# Mutating an antibody against an archaeal Lrp/AsnC regulator

The target, an Lrp/AsnC family transcriptional regulator from a Euryarchaeota archaeon: MLHLTQAFVLINVEKGRVKEVLERLKEVEEVLEVDAVTGAYDIIALVRAPDEEALTRDVLLGKIHNIPGITETSTAIILEV

The starting antibody Fv, numbered sequentially along each chain: VH: QVQLVQSGAEVKKPGSSVKVSCKASGGSISRMIISWVRQAPGQGLEWMGWIAGSSGFTNYAQKFQGRVIITADESSNTAYMELNSLKSEDTAVYYCAKRGWYYNDSSDSYTLIGESIWGQGTMVTVSS VL: DIVLTQTPLSLPVSLGDQASISCRSSQSLLGYRGESYLHWYLQKPGQSPKLLIYKASNRYSGVPDRFSGSGSGTDFTLKISRVEAEDLGVYFCSQFYDPSLITFGAGTKLELK

A model of the two together, with the target as the first chain:
Amino acid sequence: MLHLTQAFVLINVEKGRVKEVLERLKEVEEVLEVDAVTGAYDIIALVRAPDEEALTRDVLLGKIHNIPGITETSTAIILEV
Amino acid sequence: QVQLVQSGAEVKKPGSSVKVSCKASGGSISRMIISWVRQAPGQGLEWMGWIAGSSGFTNYAQKFQGRVIITADESSNTAYMELNSLKSEDTAVYYCAKRGWYYNDSSDSYTLIGESIWGQGTMVTVSS
Amino acid sequence: DIVLTQTPLSLPVSLGDQASISCRSSQSLLGYRGESYLHWYLQKPGQSPKLLIYKASNRYSGVPDRFSGSGSGTDFTLKISRVEAEDLGVYFCSQFYDPSLITFGAGTKLELK
């Protein structure tokens, strides 16, 4: 049985750049769903990676954080309870 | 409308290499994730790997690790798959395919839908 | 790797028949929103594969409504309500639950007779 780490990545962007960042998130292979939202954050992305280290180093630091227009991210690891 | 057009059929000797091209039109390869999938005669589909055109990141199926190199060239809008140390078992049709997304404009969301656009395939025959 | 097992491997039909094809996954493909990351493709003779159904039950653009997908988690079914000649070919299921390691079922050949 394959256990992947899943997370919501909560993303704030520079004013007026939501659609641009949504388009760039599709270029990240570990991203499965991307939604524009209201509230404290502008975008929620669902990601899956082999483990937490891969999610943090490869997906967040290596890919998502490099997208122009992102001002802040917060990651919520999805727990299997 | 995005289209993927592949290079022509190739006949190769065992031990050689092949490099198949996949030219995109109607969109930039730097905005795509391109998979390579092969199909031996009378057999099913076998995923080989993918490349993210924007970053150049690749992932390869374990079976092909060390023999396959997938690249993308933004200036020619073309992805490439090179398979080294060819054997007769590598005789197959090789496809490139673009990862697809469904856009819901009522909620400004994208969801992954699989390989939505496929090239026409490239027959590679490995024989003495 | 996530293994997909298709049954039957060959499905002889007469035109106008209903056809049903099964795909079973070695692990759940269920996402947190209740949709499953399973897709169906048709490869007609001499052609490349074409997407038919995404996320178990959603018809891709241009796919006739005689095609329907159902199932969730590990067990999935593709149905064709009235088989037409252009429906003949090989049907593959595929999973994107692991977006970094895509796998396919072995295929089901829909053929006359």

The site spans a charged target helix (Lys19 to Glu27), a loop carrying Glu29, and a strand (Leu32 to Ala36) that pairs with the heavy-chain CDR3 backbone. The light chain reaches target Leu2, Leu4, Phe8 and Arg48. All structures and outcomes here come from computer prediction, not experiment.

## Heavy-chain Tyr103Asp, light-chain Asp98Asn

How does this pair compare with the start?

It is predicted to stabilize the complex and becomes the current lead. Asn98 keeps its contact with target Leu4 but loses Leu2. Asp103 sits near like-charged target Glu23, hardly an obvious benefit, but heavy-chain Asp108 gains a salt bridge to target Lys19, and heavy-chain Trp101 and Ser109 gain hydrogen bonds.

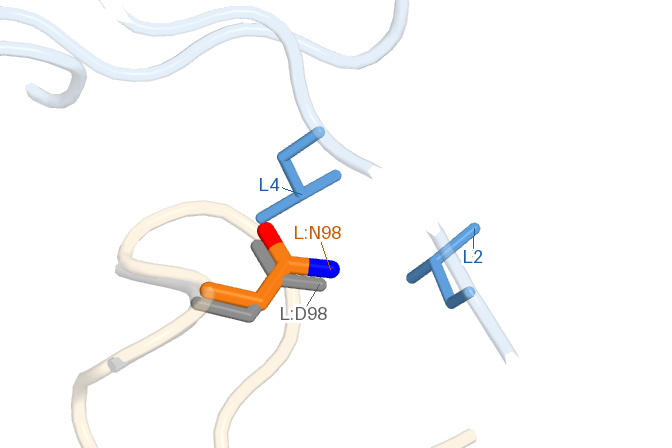
Light-chain Asp98Asn beside target Leu2 and Leu4, with the old side chain gray, the new orange and the target blue. Throughout, dashed lines are the polar contacts of just the one model drawn; the description keeps to bonds found in a majority of the models.

## Heavy-chain Asp103Tyr, light-chain Tyr97Phe

What happens when one aromatic returns and another loses its hydroxyl?

The complex is predicted to be destabilized. Phe97 preserves tyrosine's contacts with target Leu4 and Arg48, but the three polar contacts just gained disappear. That suggests Asp103 supports them indirectly, though neither mutation is tested alone.

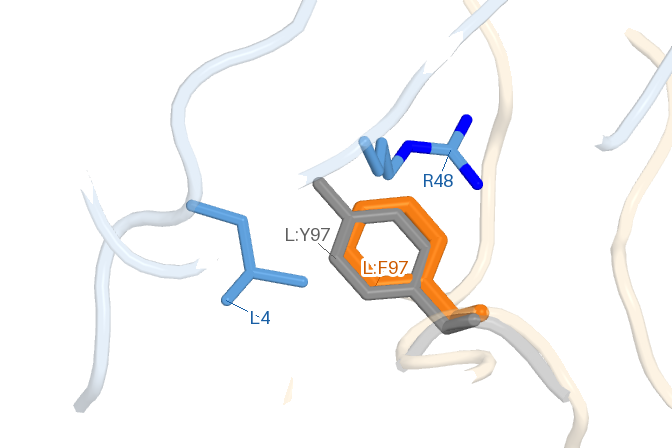
Light-chain Tyr97Phe with target Leu4 and Arg48.

## Heavy-chain Thr111Leu, light-chain Tyr32Gly

What follows from enlarging one side chain and deleting another?

Strong destabilization is predicted. Leu111 touches target Glu33 but cannot hydrogen-bond to it as threonine does. Gly32 gains a backbone bond to target Gln6, yet gives up the ring's hydrophobic contact with Phe8 and Ile78.

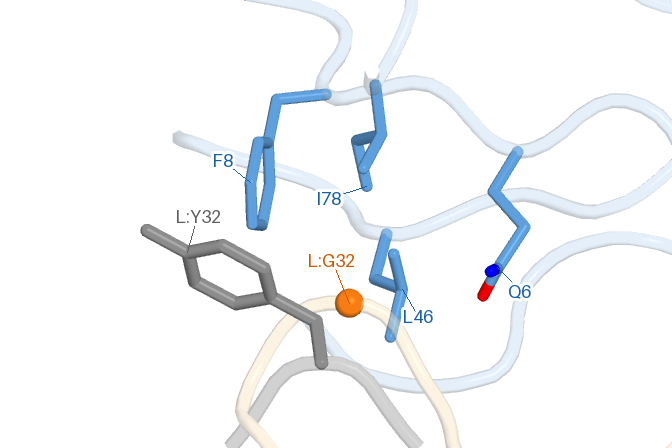
Light-chain Tyr32Gly with target Gln6, Phe8 and Ile78.

## Heavy-chain Tyr110Phe, light-chain Tyr32Trp

How do two aromatic swaps fare?

Predicted stability is essentially unchanged, so the current lead stays. Phe110 loses hydrogen bonds to target Lys19 and Glu23 but adds contact with Leu25 and Val31. Trp32 still covers target Phe8 and Ile78. Both positions appear to tolerate a different ring.

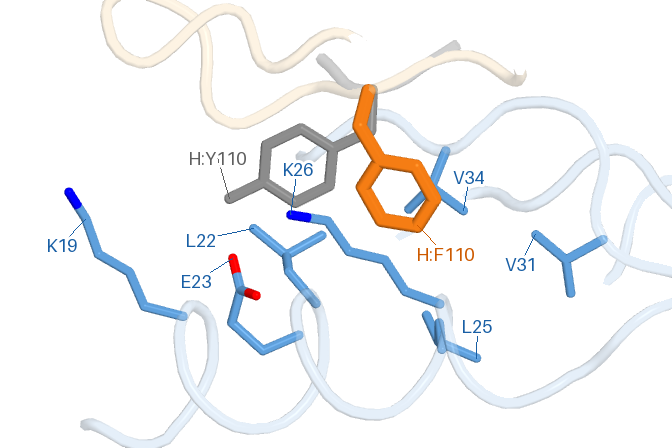
Heavy-chain Tyr110Phe with target Lys19, Glu23, Leu25 and Val31.

## Heavy-chain Trp101Ile, light-chain Asn98Leu and Pro99Arg

What do these CDR3 mutations do?

They are predicted to destabilize the complex severely, leaving no reliable binding pose. In the current lead, Trp101 lies against target Lys26, Val31, Leu32 and Val34, Asn98 against Leu4, and Pro99 against Glu30 and Leu32. Losing the broad indole or rigid proline could explain the result.

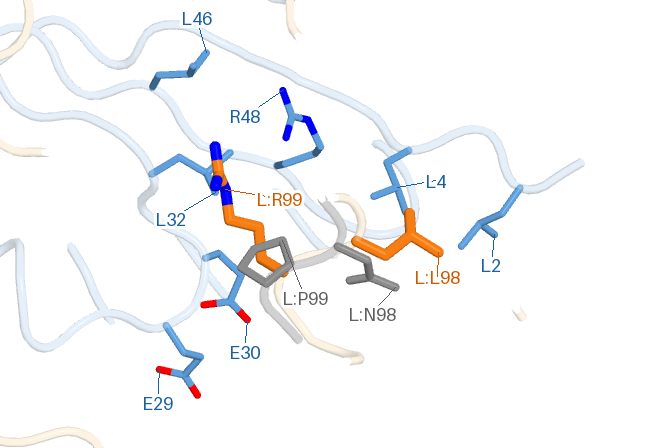
Light-chain Asn98Leu and Pro99Arg overlaid on the earlier pose, near target Leu4, Glu30 and Leu32.

## Heavy-chain Trp50Ala, light-chain Tyr32Phe and Arg33Lys

What comes of trimming three side chains?

This design is predicted to stabilize the complex and takes over as the current lead. Ala50 largely withdraws from target Glu29, which gains hydrogen bonds from heavy-chain Asn59 and light-chain Ser100, perhaps because they now have room. Phe32 retains target Phe8 and Ile78. Lys33 forms salt bridges with target Glu33 and Asp35, where arginine bridges only Asp35.

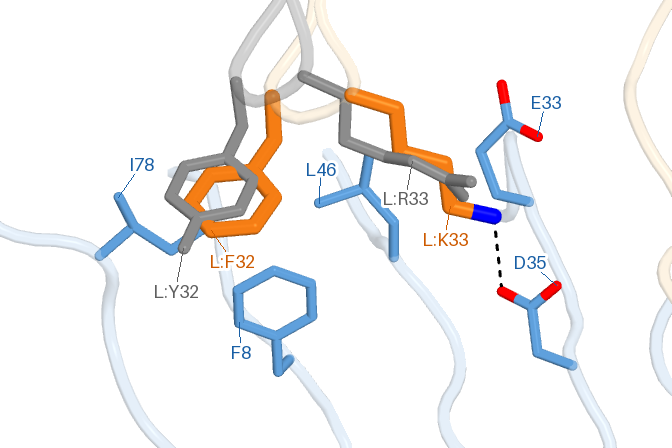
Light-chain Tyr32Phe and Arg33Lys with target Phe8, Glu33, Asp35 and Ile78.

## Heavy-chain Phe57Tyr, light-chain Tyr97Arg

How does the complex respond to an added hydroxyl and charge?

The prediction is marked destabilization. Arg97 loses target Leu4 and brings positive charge beside Arg48, a likely source of repulsion. Tyr57 keeps target Lys63 but loses Gly62, and the pose shifts.

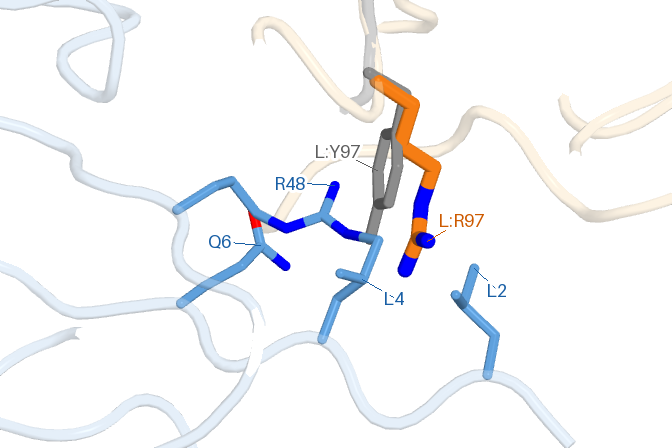
Light-chain Tyr97Arg with target Leu4 and Arg48.

## Heavy-chain Ser109Leu, light-chain Lys55Tyr

What if both positions become more hydrophobic?

The complex is predicted to be greatly destabilized, with no dependable pose. Leucine cannot reproduce serine's hydrogen bond to target Asp35, nor tyrosine lysine's salt bridge to Glu33. These acids probably need their partners.

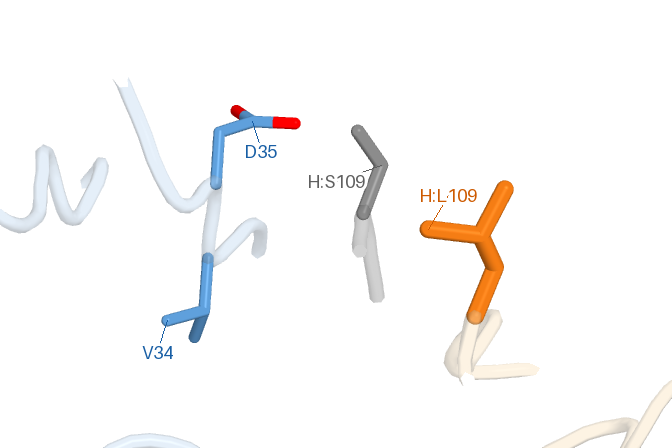
Heavy-chain Ser109Leu overlaid on the earlier pose, near target Val34 and Asp35.

## Heavy-chain Ala50His and Phe57Ser

What is the effect of two polar substitutions in CDR2?

Together they are predicted to stabilize the complex, and the design becomes the current lead. His50 restores contact with target Glu29. Ser57 replaces ring contacts at target Gly62 and Lys63 with hydrogen bonds to Glu29 and Lys63. That plausibly suits this charged patch, although heavy-chain Ser54 and Asn59 lose hydrogen bonds.

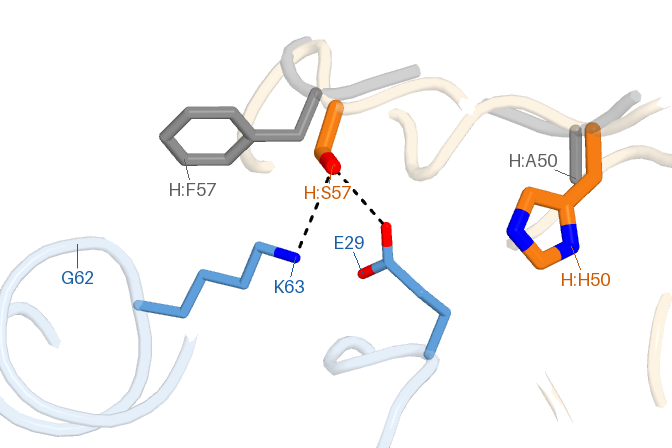
Heavy-chain Ala50His and Phe57Ser with target Glu29, Gly62 and Lys63.

## Heavy-chain Arg31Gln, Ser55Leu and Ser109His

How does this trio fare?

It is predicted to destabilize the complex. Gln31 removes a like charge near target Arg24 but also the salt bridge to Glu27. Leu55 still touches target Lys63, and His109 still hydrogen-bonds to Asp35. Heavy-chain Thr111 also loses its bond to target Glu33, so the blame cannot be assigned.

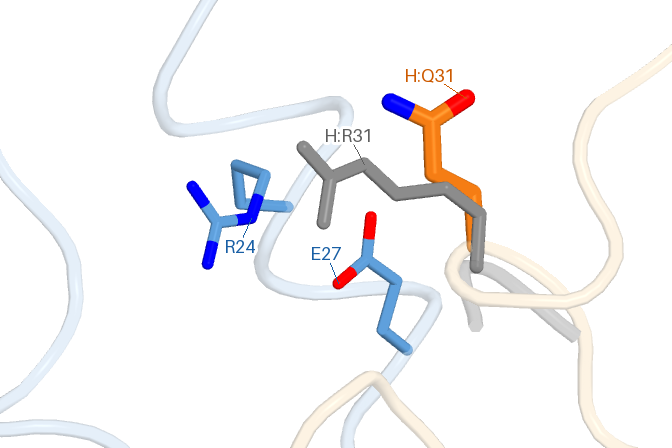
Heavy-chain Arg31Gln with target Arg24 and Glu27.

## Heavy-chain Tyr110Val, light-chain Tyr37Leu

What happens when two tyrosines turn aliphatic?

The modelled complex is destabilized. Val110 keeps backbone pairing with target Val34 but no longer reaches Leu22. Leu37 retains target Leu32 without tyrosine's hydrogen bond to Glu33. That glutamate also loses its bonds to heavy-chain Thr111 and light-chain Lys55, probably adding to the cost.

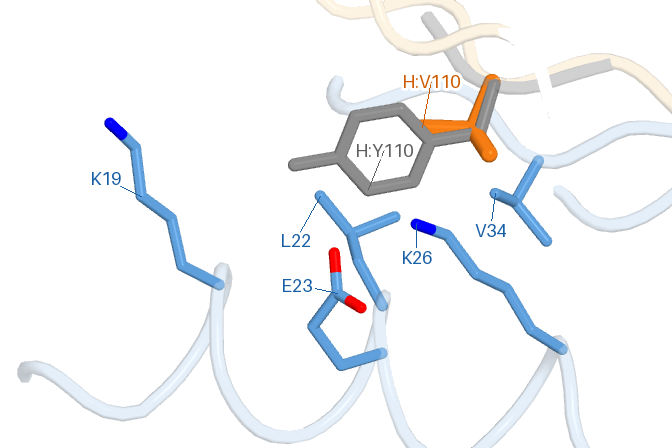
Heavy-chain Tyr110Val with target Leu22, Lys26 and Val34.

## Heavy-chain Leu112Val, light-chain Pro99Asp

How do a shorter side chain and a new acid fare?

They are predicted to destabilize the complex substantially. Val112 retains backbone pairing and packing with target Leu32. Asp99 loses proline's contacts with target Glu30 and Leu32, and the pose moves. A carboxylate probably suits this acidic loop poorly.

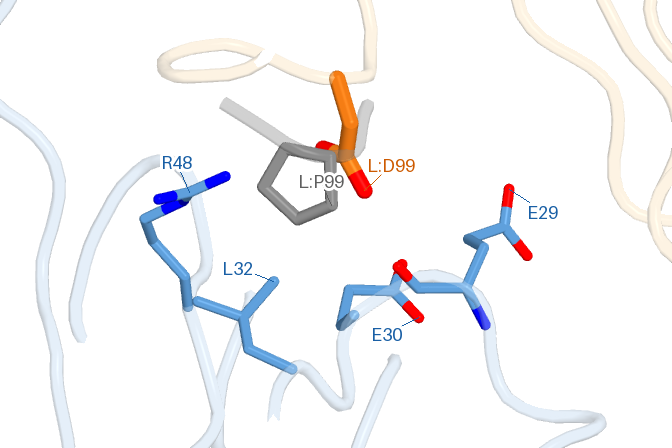
Light-chain Pro99Asp with target Glu29, Glu30, Leu32 and Arg48.

## Light-chain Leu30Ile and Pro99Phe

What do two hydrophobic replacements do?

A large destabilization is predicted. Neither residue at position 30 contacts the target steadily. Phe99 touches target Glu29, Glu30 and Arg48 but loses Leu32, and two hydrogen bonds to Glu33 vanish. Proline's compact shape may matter more than hydrophobicity.

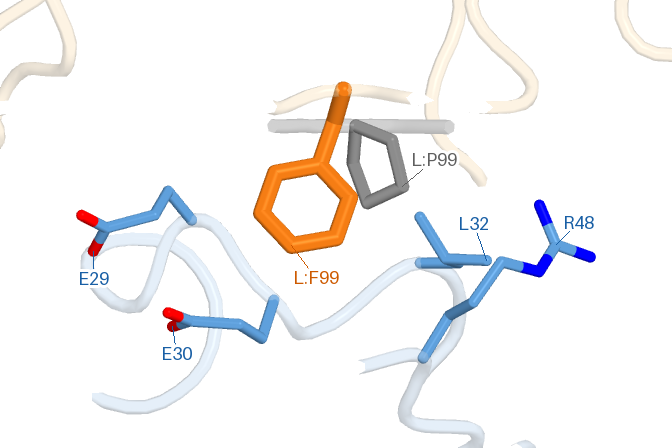
Light-chain Pro99Phe with target Glu29, Glu30, Leu32 and Arg48.

## Heavy-chain His50Trp and Asp108Ser

What follows from restoring tryptophan and removing an acid?

Predicted stability falls. Trp50 contacts target Glu29, as histidine does. Ser108 keeps backbone pairing with target Ala36 but forfeits the Lys19 salt bridge. Either that loss or tryptophan's bulk could be responsible.

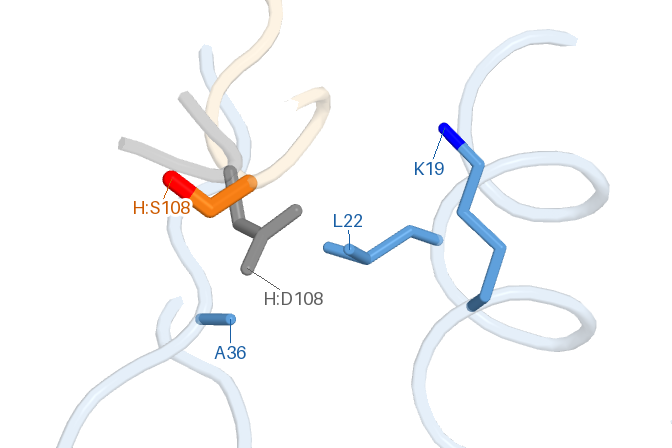
Heavy-chain Asp108Ser with target Lys19 and Ala36.

## Heavy-chain Ile33Pro, Ala52Val and Tyr110Leu

How does the complex take these three mutations?

It is predicted to be sharply destabilized. Leu110 keeps tyrosine's contacts, and Val52 presses closer to target Glu29. Pro33, however, loses isoleucine's packing against target Glu27 and Glu29, and heavy-chain Ser57 loses both hydrogen bonds. New bonds to Glu29 apparently do not compensate.

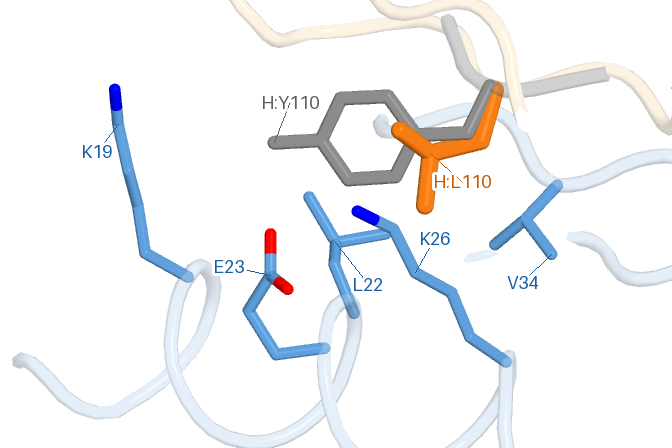
Heavy-chain Tyr110Leu with target Leu22, Lys26 and Val34.

## Heavy-chain Ser54Arg, light-chain Gln27Val

What do an added arginine and valine change?

Predicted stability holds about level, and the current lead stands. Arg54 gains a salt bridge to target Glu27 while heavy-chain Arg31 loses its own, apparently an exchange of partners. Val27 contacts target Leu2 in place of glutamine's hydrogen bond to its backbone.

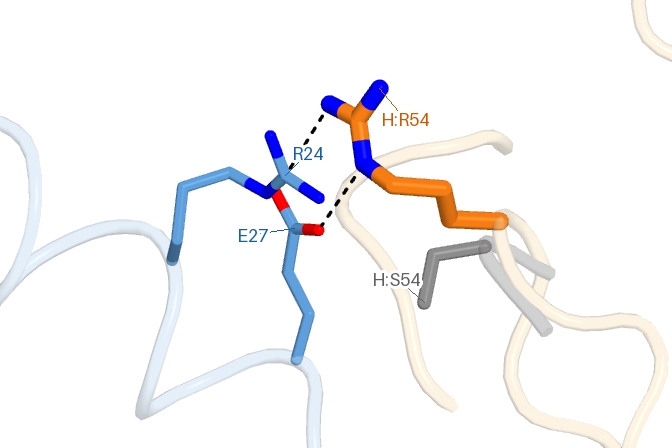
Heavy-chain Ser54Arg with target Arg24 and Glu27.

## The resulting antibody

The best design overall: VH: QVQLVQSGAEVKKPGSSVKVSCKASGGSISRMIISWVRQAPGQGLEWMGHIAGSSGSTNYAQKFQGRVIITADESSNTAYMELNSLKSEDTAVYYCAKRGWYDNDSSDSYTLIGESIWGQGTMVTVSS VL: DIVLTQTPLSLPVSLGDQASISCRSSQSLLGFKGESYLHWYLQKPGQSPKLLIYKASNRYSGVPDRFSGSGSGTDFTLKISRVEAEDLGVYFCSQFYNPSLITFGAGTKLELK

It carries heavy-chain Trp50His, Phe57Ser and Tyr103Asp with light-chain Tyr32Phe, Arg33Lys and Asp98Asn, and is predicted to form a far more stable complex than the start. In its model, heavy-chain Asp103 also forms a salt bridge with target Lys26.

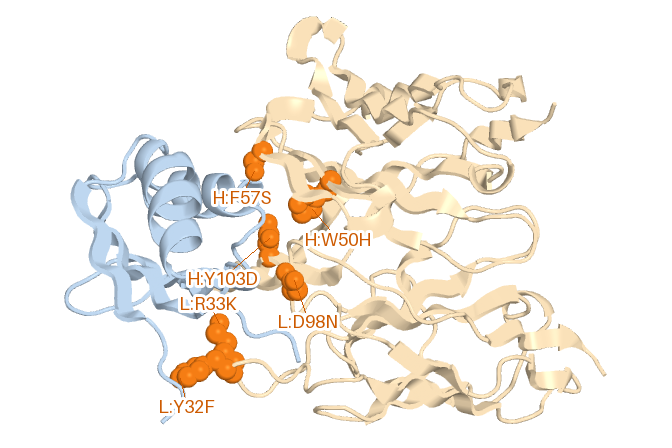
The whole final complex, target pale blue and antibody pale orange, with mutated side chains as orange spheres.

## What this target wants

Because mutations come in groups, individual preferences are inferences. The predictions favor backbone pairing of heavy-chain residues 108, 110 and 112 with the target strand, flanked by heavy-chain Trp101 and an aromatic at 110. Light-chain aromatics at 32 and 97 suit target Phe8 and Leu4, respectively, and light-chain Pro99 fits against target Leu32.

They also favor partners for the target's charges: heavy-chain Thr111 and Ser109 with light-chain Lys33, Tyr37 and Lys55 around Glu33 and Asp35; heavy-chain His50 and Ser57 at Glu29; one arginine at Glu27; and heavy-chain acids at 103 and 108 facing Lys26 and Lys19.

The predictions disfavor stripping polar partners from target Glu33, placing positive charge beside target Arg48, replacing light-chain Pro99, and shrinking the contact aromatics at heavy-chain 101 and 110 or light-chain 32 to non-aromatic residues.